One glutamate gives this site its character. It sits on a helix beside a run of greasy side chains, so a binder has to satisfy a negative charge and bury oil at the same time. The target is CCR4-NOT transcription complex subunit 11, part of the machinery that shortens messenger RNA tails. The binder is a nanobody.

Nothing here comes from the bench: a model predicts the structures, and its own rating of each interface decides every effect.

Target: MDVRQLLAKAVTQPLPEPQFQAAINGLKEAGEVEDHFGIAPGKLGGLVESNPAVATELLVKLKGTADFPKYLNALLDMEMSLHSMEVVNQLLSAVCLPPEFAHAYVSNCMASCENMKDRFMQNRLVRLVCVLFASMITRNALRVSEVGIELQAFCIEFSRIREAAQLFRLLKAREREPGDPRSQAAESSAS
Starting nanobody: QVQLQESGGGLVQAGGSLRLSCAASGYPVSSLVMGWYRQAPGKEREFVAAINTGGDTSYADSVKGRFTISRDNAKNTVYLQMNSLKPEDTAVYYCAAYDVSKIGSVYWGQGTQVTVSS

Backbone model:
């Protein structure tokens, strides 16, 4: 079964281990392809939910193609899940992406938490999002100097939740890291 | 667009009190996380206090028990009551407003100077 056939199957169902490994290896070995292995942006959601590791590898392979921004938009538009958050975290750690994508994704996560009306589901979602943000910060996929104030505000909004309190402490610990002397001097002169 | 106007800063002797006000326009303070930050000369800007949309308050350890943040939704204003002031509290105090649903929706006031003399 070639890579295109494996990916078509992967959109709708988890691949058995031999097929999963064949798909990963096929993506790594393939040259650039114009048709994105037959996976249009609209199919990305199914691929992420059924085979997140395959989705990550596909996105890494598609980096630099003319249509890649459409796949990033699909990531921003899909429903938040454990799998979608894992794919985004792995992608941000594996490749250099525009900071505006990371910022938009973080903003979408925070908005989803704020807009969740069911308190039990909201608490669950906030826990997952805080764990994701902490992971992104510790992997340097998300820079505290760029988003720290907004993340502090999010943690303060959800201060009843332990993971938000833990993230707040991480943000405070990372504020000076890795300090740019010019940034510190500029802040002291801004008064 | 949110606009913030601080007032109430000044010179006070150690052990004294001040009350800072932050009047907001353009958005209800009840729908935002409202906070106070301060920056002393030669230091980084630091978190002081915040009140979330649900009314829960948060404080830096250095001010807990001495400072109280409060909100008057009818006046669209947030207050910082500062008691038992110390020379270490000397700083420019900034009001901040956050829309937690969006990165980049942070609004800052111009700042108000608080000077605590021994």
């Amino acid at each position: 079964m070639d890579v295109r056939q494996l990916l078509a199957k992967a959109v709708t169902q988890p691949l058995p281990e031999p097929q999963f490994q064949a798909a990963i290896n096929g993506l790594k070995e393939a040259g650039e392809v114009e048709d994105h292995f037959g996976i249009a942006p609209g199919k990305l959601g199914g691929l992420v939910e059924s085979n997140p590791a395959v989705a990550t590898e596909l996105l890494v392979k598609l980096k630099g193609t003319a249509d890649f921004p459409k796949y990033l938009n699909a990531l921003l538009d899909m429903e938040m899940s454990l799998h979608s958050m894992e794919v985004v975290n792995q992608l941000l750690s594996a490749v250099c992406l525009p900071p505006e994508f990371a910022h938009a994704y973080v903003s979408n996560c925070m908005a989803s938490c704020e807009n969740m009306k069911d308190r039990f589901m909201q608490n669950r979602l906030v826990r997952l999002v805080c764990v994701l943000f902490a992971s992104m910060i510790t992997r340097n996929a998300l820079r505290v100097s760029e988003v720290g104030i907004e993340l502090q505000a999010f943690c303060i909004e959800f201060s009843r939740i332990r993971e938000a309190a833990q993230l707040f402490r991480l943000l405070k610990a990372r504020e000076r890291e890795p300090g740019d002397p010019r940034s510190q001097a500029a802040e002291s002169s801004a008064s | 667009q949110v606009q913030l106007q601080e007032s109430g800063g000044g010179l006070v002797q150690a052990g004294g009190s001040l009350r800072l006000s932050c009047a907001a326009s353009g958005y209800p303070v009840s729908s935002l996380v409202m906070g106070w930050y301060r920056q002393a000369p030669g230091k980084e800007r630091e978190f002081v206090a915040a009140i979330n949309t649900g009314g829960d308050t948060s404080y830096a350890d250095s001010v807990k028990g001495r400072f109280t943040i409060s909100r008057d939704n009818a006046k669209n204003t947030v207050y910082l009551q500062m008691n038992s002031l110390k020379p270490e509290d000397t700083a420019v105090y900034y009001c901040a407003a956050y829309d937690v649903s969006k990165i980049g929706s942070v609004y800052w006031g111009q700042g108000t100077q608080v000077t605590v003399s021994s």

Numbers simply count along each chain. That glutamate is the target's E157, and its greasy neighbors include I149, A153 and I156. In the starting model, the nanobody's N52 and T53, both in CDR2, hydrogen-bond at E157. Its CDR3 supplies Y98 against A153, V100 against E114 and E157, and I103 against S107, M110 and E150. This is our first incumbent, and each variant is compared with the best design so far.

## N52D with K102Y

For binding to the target, N52D plus K102Y is predicted to be strongly harmful, so the incumbent stays. In the incumbent, N52's side chain hydrogen-bonds to the backbone of target I156 and E157, while K102, in CDR3, has no steady contact. The variant's pose is too uncertain to read. The contacts therefore can't explain the drop, and neither mutation can be blamed alone.

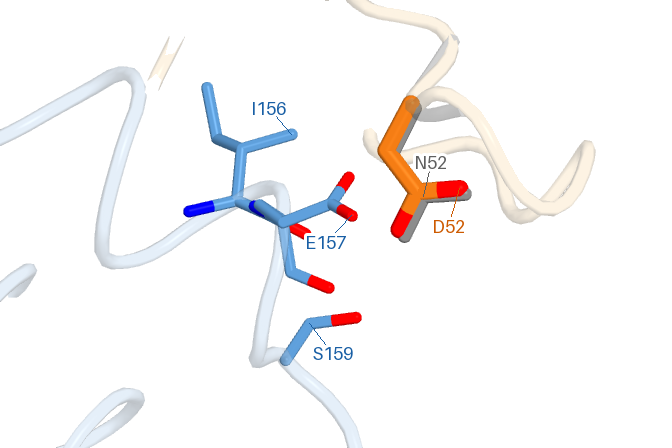
N52D laid onto the earlier design's pose, near target residues I156, E157 and S159, with the old side chain gray, the new one orange and the target's residues blue. The close-ups each come from a single predicted structure, whose polar contacts are dashed; some don't hold up in repeat predictions, and the text doesn't count them.

## Y98R with I103L

Scoring of Y98R plus I103L against the target places it far below the incumbent, again a prediction, and the pair is dropped. Before the change, Y98 lies against target A153, and I103 against S107, M110 and E150. Once more the model can't settle on a placement. Arginine's charge may suit the greasy surroundings of position 98 poorly, but the pair doesn't isolate that.

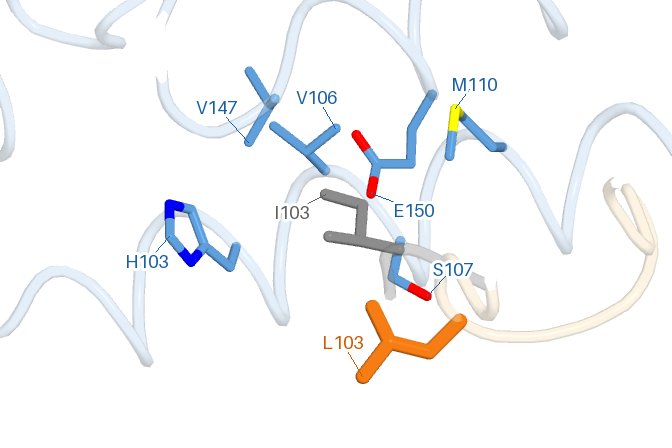
I103L laid onto the earlier design's pose, near target residues H103, V106, S107, M110, V147 and E150.

## Y98F with S101R

The Y98F and S101R variant is a keeper: it is predicted to bind the target better, and it becomes the incumbent. Y98 touches only A153 of the target; F98 keeps that contact and adds I149. S101 has no steady contact, and R101 just grazes E114. Losing tyrosine's polar hydroxyl plausibly suits the greasy patch, though the two mutations share the credit.

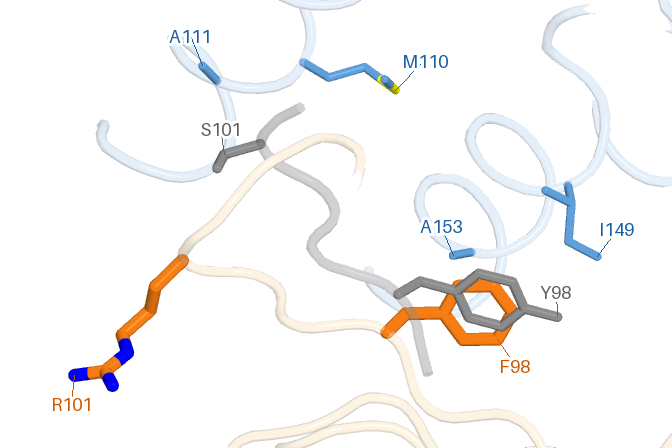
Y98F and S101R, with target residues M110, A111, I149 and A153.

## T53I with I103R

For binding to the target, T53I plus I103R is predicted to be very harmful; the incumbent stands. T53 makes hydrogen bonds to target E157 through both backbone and side chain. I53 still rests against E157 but makes neither bond. At the other site, I103 covers S107, M110 and A111, while R103 keeps only S107. The whole pose shifts. A charged side chain probably fits poorly where isoleucine met M110, but both mutations cost contacts.

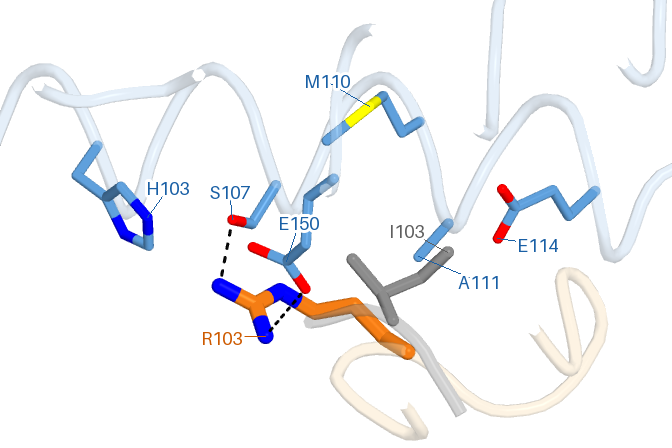
I103R, with target residues H103, S107, M110, A111, E114 and E150.

## S58H with I103L

Scoring of S58H plus I103L against the target places it above the incumbent, by prediction, and the pair is carried forward. S58, in CDR2, only brushes target S159; H58 lies against F168. L103 reaches H103, V106, M110, V147 and E150 of the target, and its backbone bonds to S107. The binder gives up a Y37 bond to Q152 and its own V106's contact with I149. Leucine's flexible, greasy side chain may fill this pocket well, but H58 could be contributing too.

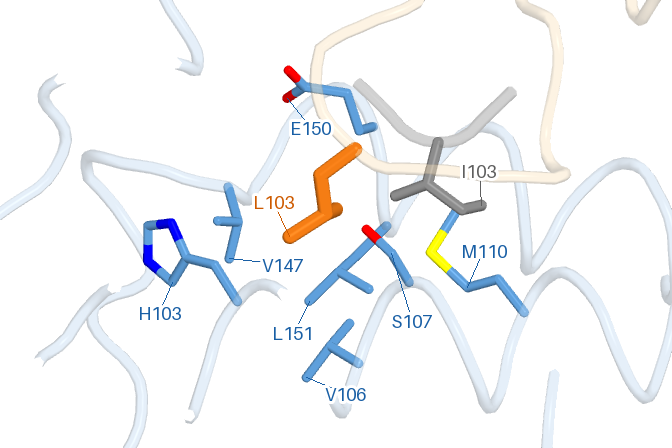
I103L, with the old binder laid onto the new pose, near target residues H103, V106, S107, M110, V147, E150 and L151.

## V100L with V106Q

The V100L and V106Q variant is a drop: it is predicted to bind the target worse. L100 keeps all of V100's partners, E114, A153, F154 and E157. Binder residue 106 goes from firm contact with target E150 to a loose approach to I149 and E150. The pose moves, and Y37 loses I149 while R101 loses A111. Polar glutamine may be a poor neighbor for I149, though V100L can't be cleared.

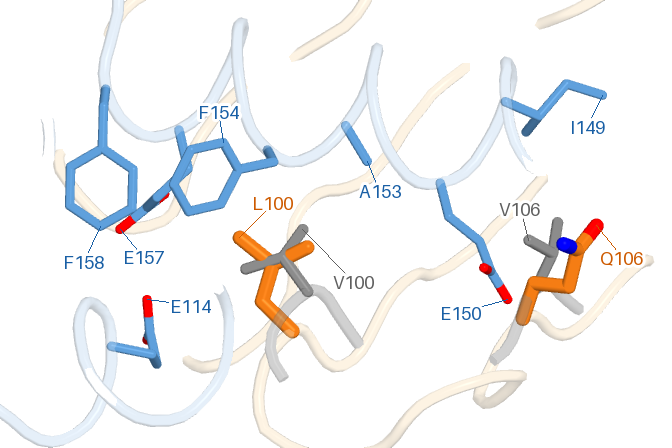
V100L and V106Q, with target residues E114, I149, E150, A153, F154, E157 and F158.

## K102L

For binding to the target, K102L is predicted to be harmful, and it is not kept. This mutation stands alone, so the loss is its own. K102 only skims target S107 and M110, and L102 reaches nothing steadily. Elsewhere, G104's backbone loses its hydrogen bond to E150, while Y37 gains one to Q152. The missing E150 bond may be part of the cost, but the contacts are mixed and don't settle it.

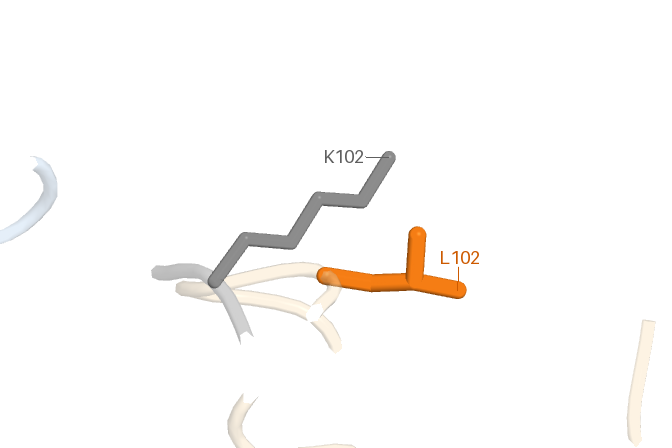
K102L, with the old binder laid onto the new pose; no target residue is close enough to be drawn.

## F98W

Scoring of F98W against the target places it far below the incumbent in the prediction, and F98 stays. Yet W98 still covers I149 and A153, and its side chain even adds a hydrogen bond to the backbone of I149. Y37 and the binder's V106 gain contacts as well. So the contact list doesn't explain the result. Tryptophan's extra bulk is a possible culprit, no more than that.

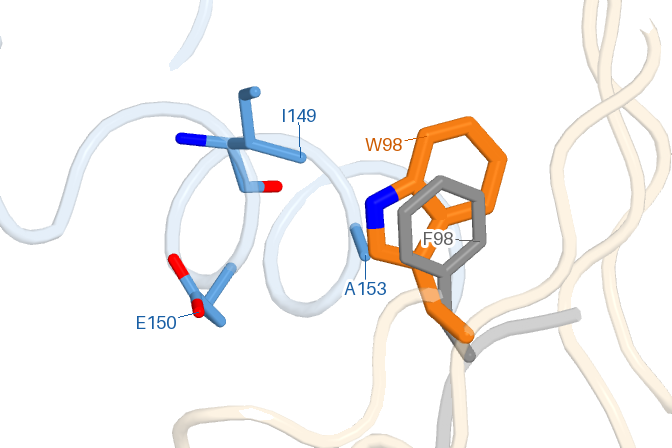
F98W, with target residues I149, E150 and A153.

## L103M with G104R

The L103M and G104R variant is a drop, predicted to bind the target far worse. L103 touches five target residues and bonds to S107 through its backbone; M103 keeps only M110. G104's backbone bond to E150 disappears, and R104 merely comes near that acid. The pose shifts, and V100 and R101 lose contacts too. Opposite charge doesn't rescue the pair, perhaps because arginine is so much larger than glycine.

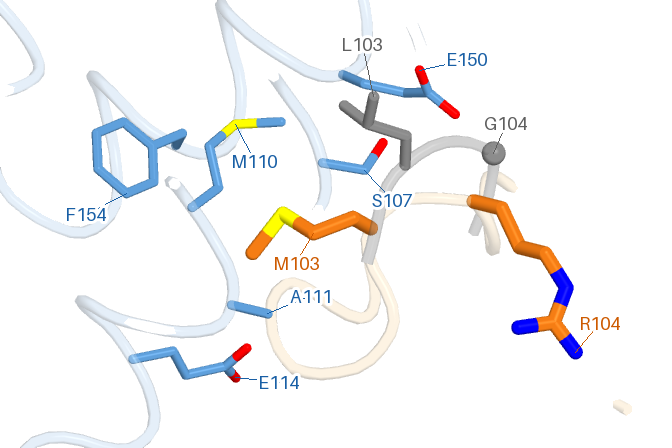
L103M and G104R, with the old binder laid onto the new pose, near target residues S107, M110, A111, E114, E150 and F154.

## S105G

For binding to the target, S105G is predicted to be beneficial, and it becomes the incumbent. The mutation is alone, so it earns the credit. But neither S105 nor G105 has a steady contact with the target, and the one listed change is a loss, L103 moving off E150. The contacts leave this gain unexplained. Glycine's lack of a side chain might ease the loop's shape, but that is a guess.

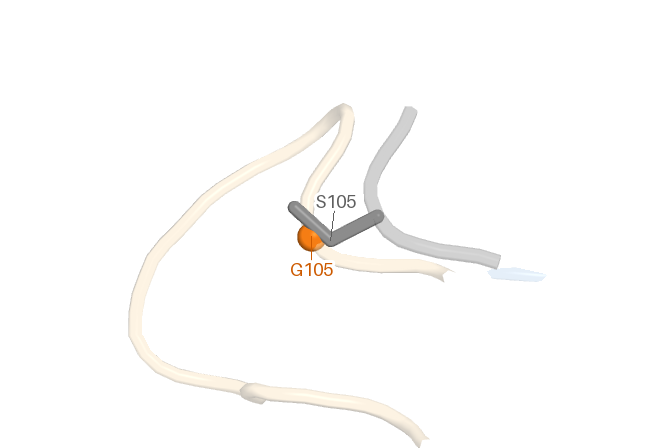
S105G, with no target residue close enough to be drawn.

## N52D

Scoring of N52D against the target places it about level with the incumbent, by prediction, so the incumbent stays. N52's side-chain bonds to the backbone of I156 and E157 vanish, and D52 puts a negative charge near E157's own. V33 also loses I156, and H58 its bond to S159. One would expect a penalty, yet none registers. That shifts suspicion for the earlier N52D pair toward K102Y or the combination, although the background has changed since.

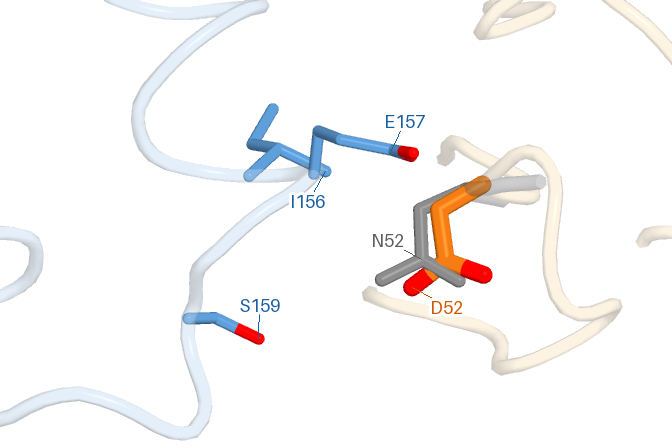
N52D, with target residues I156, E157 and S159.

## F98M with L103Q

The F98M and L103Q variant is a drop, predicted to bind the target far worse. M98 holds A153 but loses I149. Q103 has no steady contact, where L103 had four greasy or aromatic partners and a backbone bond to S107. The pose shifts, and R101 loses its backbone bond with A111. Polar glutamine is probably a poor substitute for leucine in this pocket, but the two losses arrive together.

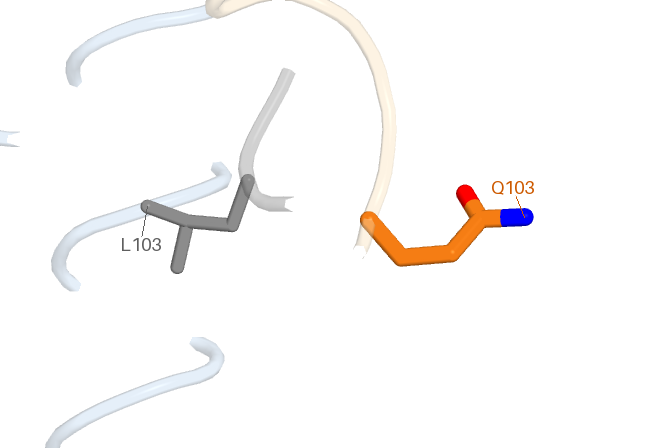
L103Q, with the old binder laid onto the new pose; no target residue is close enough to be drawn.

## K102N with G104R

For binding to the target, K102N plus G104R is predicted to be severely harmful, and the incumbent holds. N102 loses K102's light touch on S107 and M110. R104 finds no steady partner, and the backbone bond to E150 is gone. As the pose shifts, R101 comes away from A111, while Y37 and F47 pick up Q152 and F168. Arginine's size at a glycine position is again a plausible problem, not an isolated one.

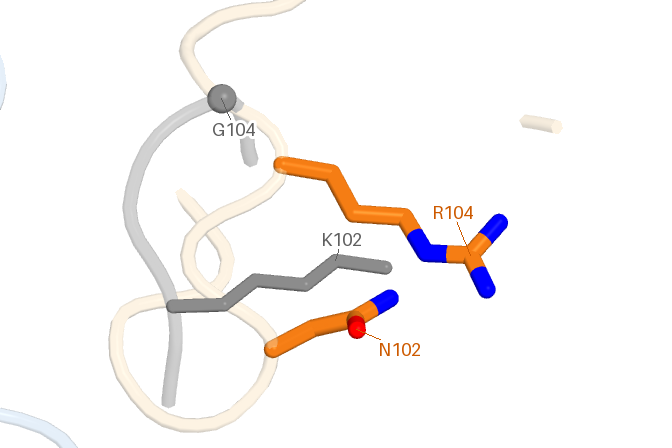
K102N and G104R, with the old binder laid onto the new pose; no target residue is close enough to be drawn.

## R101S with V106A

Scoring of R101S plus V106A against the target places it about level with the incumbent, by prediction; nothing is carried forward. S101 keeps the backbone bond with A111 and the contact with E114, losing only its packing against A111. A106 still meets E150. Shorter side chains appear tolerable here, at least together, perhaps because the main contacts survive.

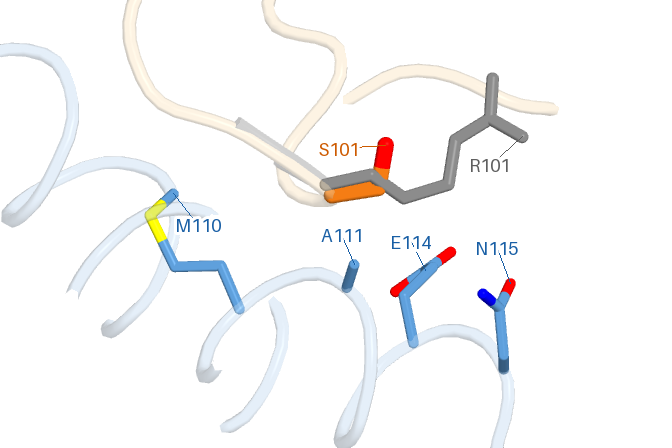
R101S, with target residues M110, A111, E114 and N115.

## F98L with R101V

The F98L and R101V variant is a drop, predicted to bind the target far worse. L98 keeps A153 but not I149. V101 still touches A111 and E114, but the backbone bond with A111 is lost. The pose shifts, and V100 gives up E114, A153 and F154. Leucine is greasy but not aromatic, which may matter at 98; R101V remains a possible contributor.

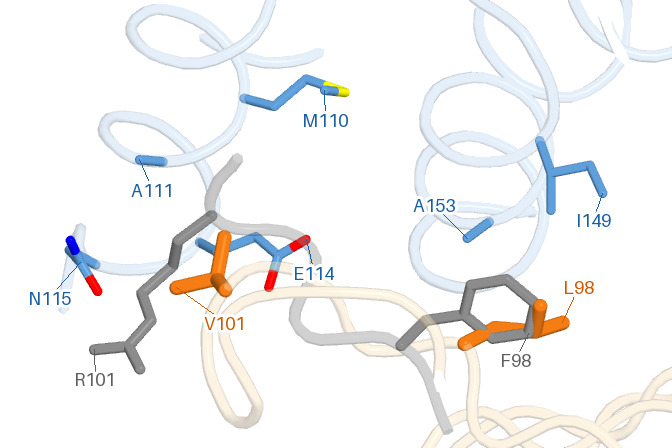
R101V and F98L, with target residues M110, A111, E114, N115, I149 and A153.

## N52Y with R101K

For binding to the target, N52Y plus R101K is predicted to be deeply harmful, and the incumbent stays. N52 begins with its two backbone-directed bonds, R101 with A111 and E114. The variant has no placement reliable enough to interpret. Tyrosine's bulk at 52 is a reasonable suspect, since K101 at least keeps the positive charge, but the pair leaves it open.

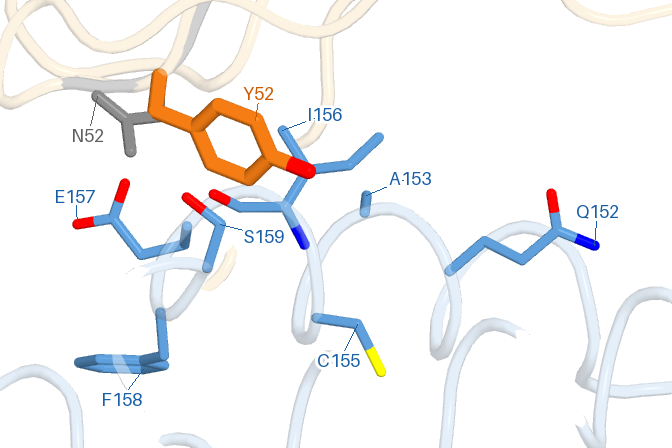
N52Y laid onto the earlier design's pose, near target residues Q152, A153, C155, I156, E157, F158 and S159.

## Where the incumbent ends up

The overall best is the S105G variant, which also carries S58H, Y98F, S101R and I103L. It is predicted to bind far better than the start.

Final nanobody: QVQLQESGGGLVQAGGSLRLSCAASGYPVSSLVMGWYRQAPGKEREFVAAINTGGDTHYADSVKGRFTISRDNAKNTVYLQMNSLKPEDTAVYYCAAFDVRKLGGVYWGQGTQVTVSS

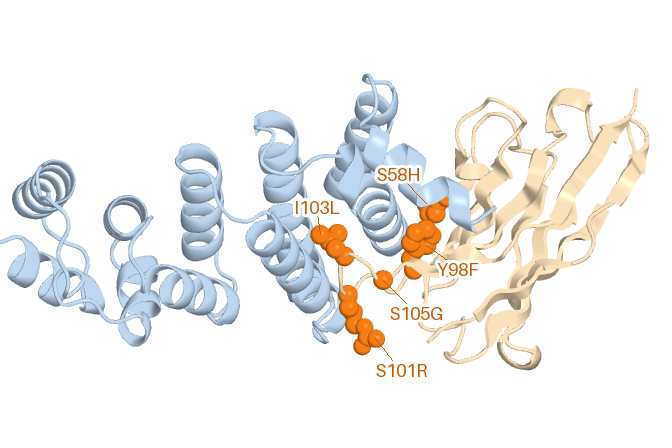
The whole final complex, target pale blue and binder pale orange, with the side chains that differ from the start as orange spheres.

## What this target wants

The predictions favor a greasy CDR3 anchored at two binder positions. Position 98 wants phenylalanine against I149 and A153. Tryptophan fails there on its own, and arginine, methionine and leucine all sit in failing pairs. Position 103 wants leucine, in the pocket around target H103, V106, M110 and V147. Arginine, methionine and glutamine there all come with large predicted losses, though always in company.

Between and beside those anchors, small details count. Keep K102, since leucine alone hurts. Keep G104, whose backbone meets E150; both arginine variants fail, each with a partner mutation. Glycine at 105 helps for reasons the contacts don't show. V100 is best left alone, as its one change belongs to a losing pair. Positions 101 and 106 look more forgiving: serine and alanine together cost nothing noticeable, but valine or lysine at 101, and glutamine at 106, appear only in losing pairs.

Around E157, keep T53 for its hydrogen bonds, though its only test is tangled with I103R. N52 suits the spot, yet aspartate does about as well, so its bonds may matter less than they look. Histidine at 58 arrives in a winning pair and ends up touching I156 and S159, with its own share unknown. Above all, avoid charge or bulk where the binder needs a close, greasy fit.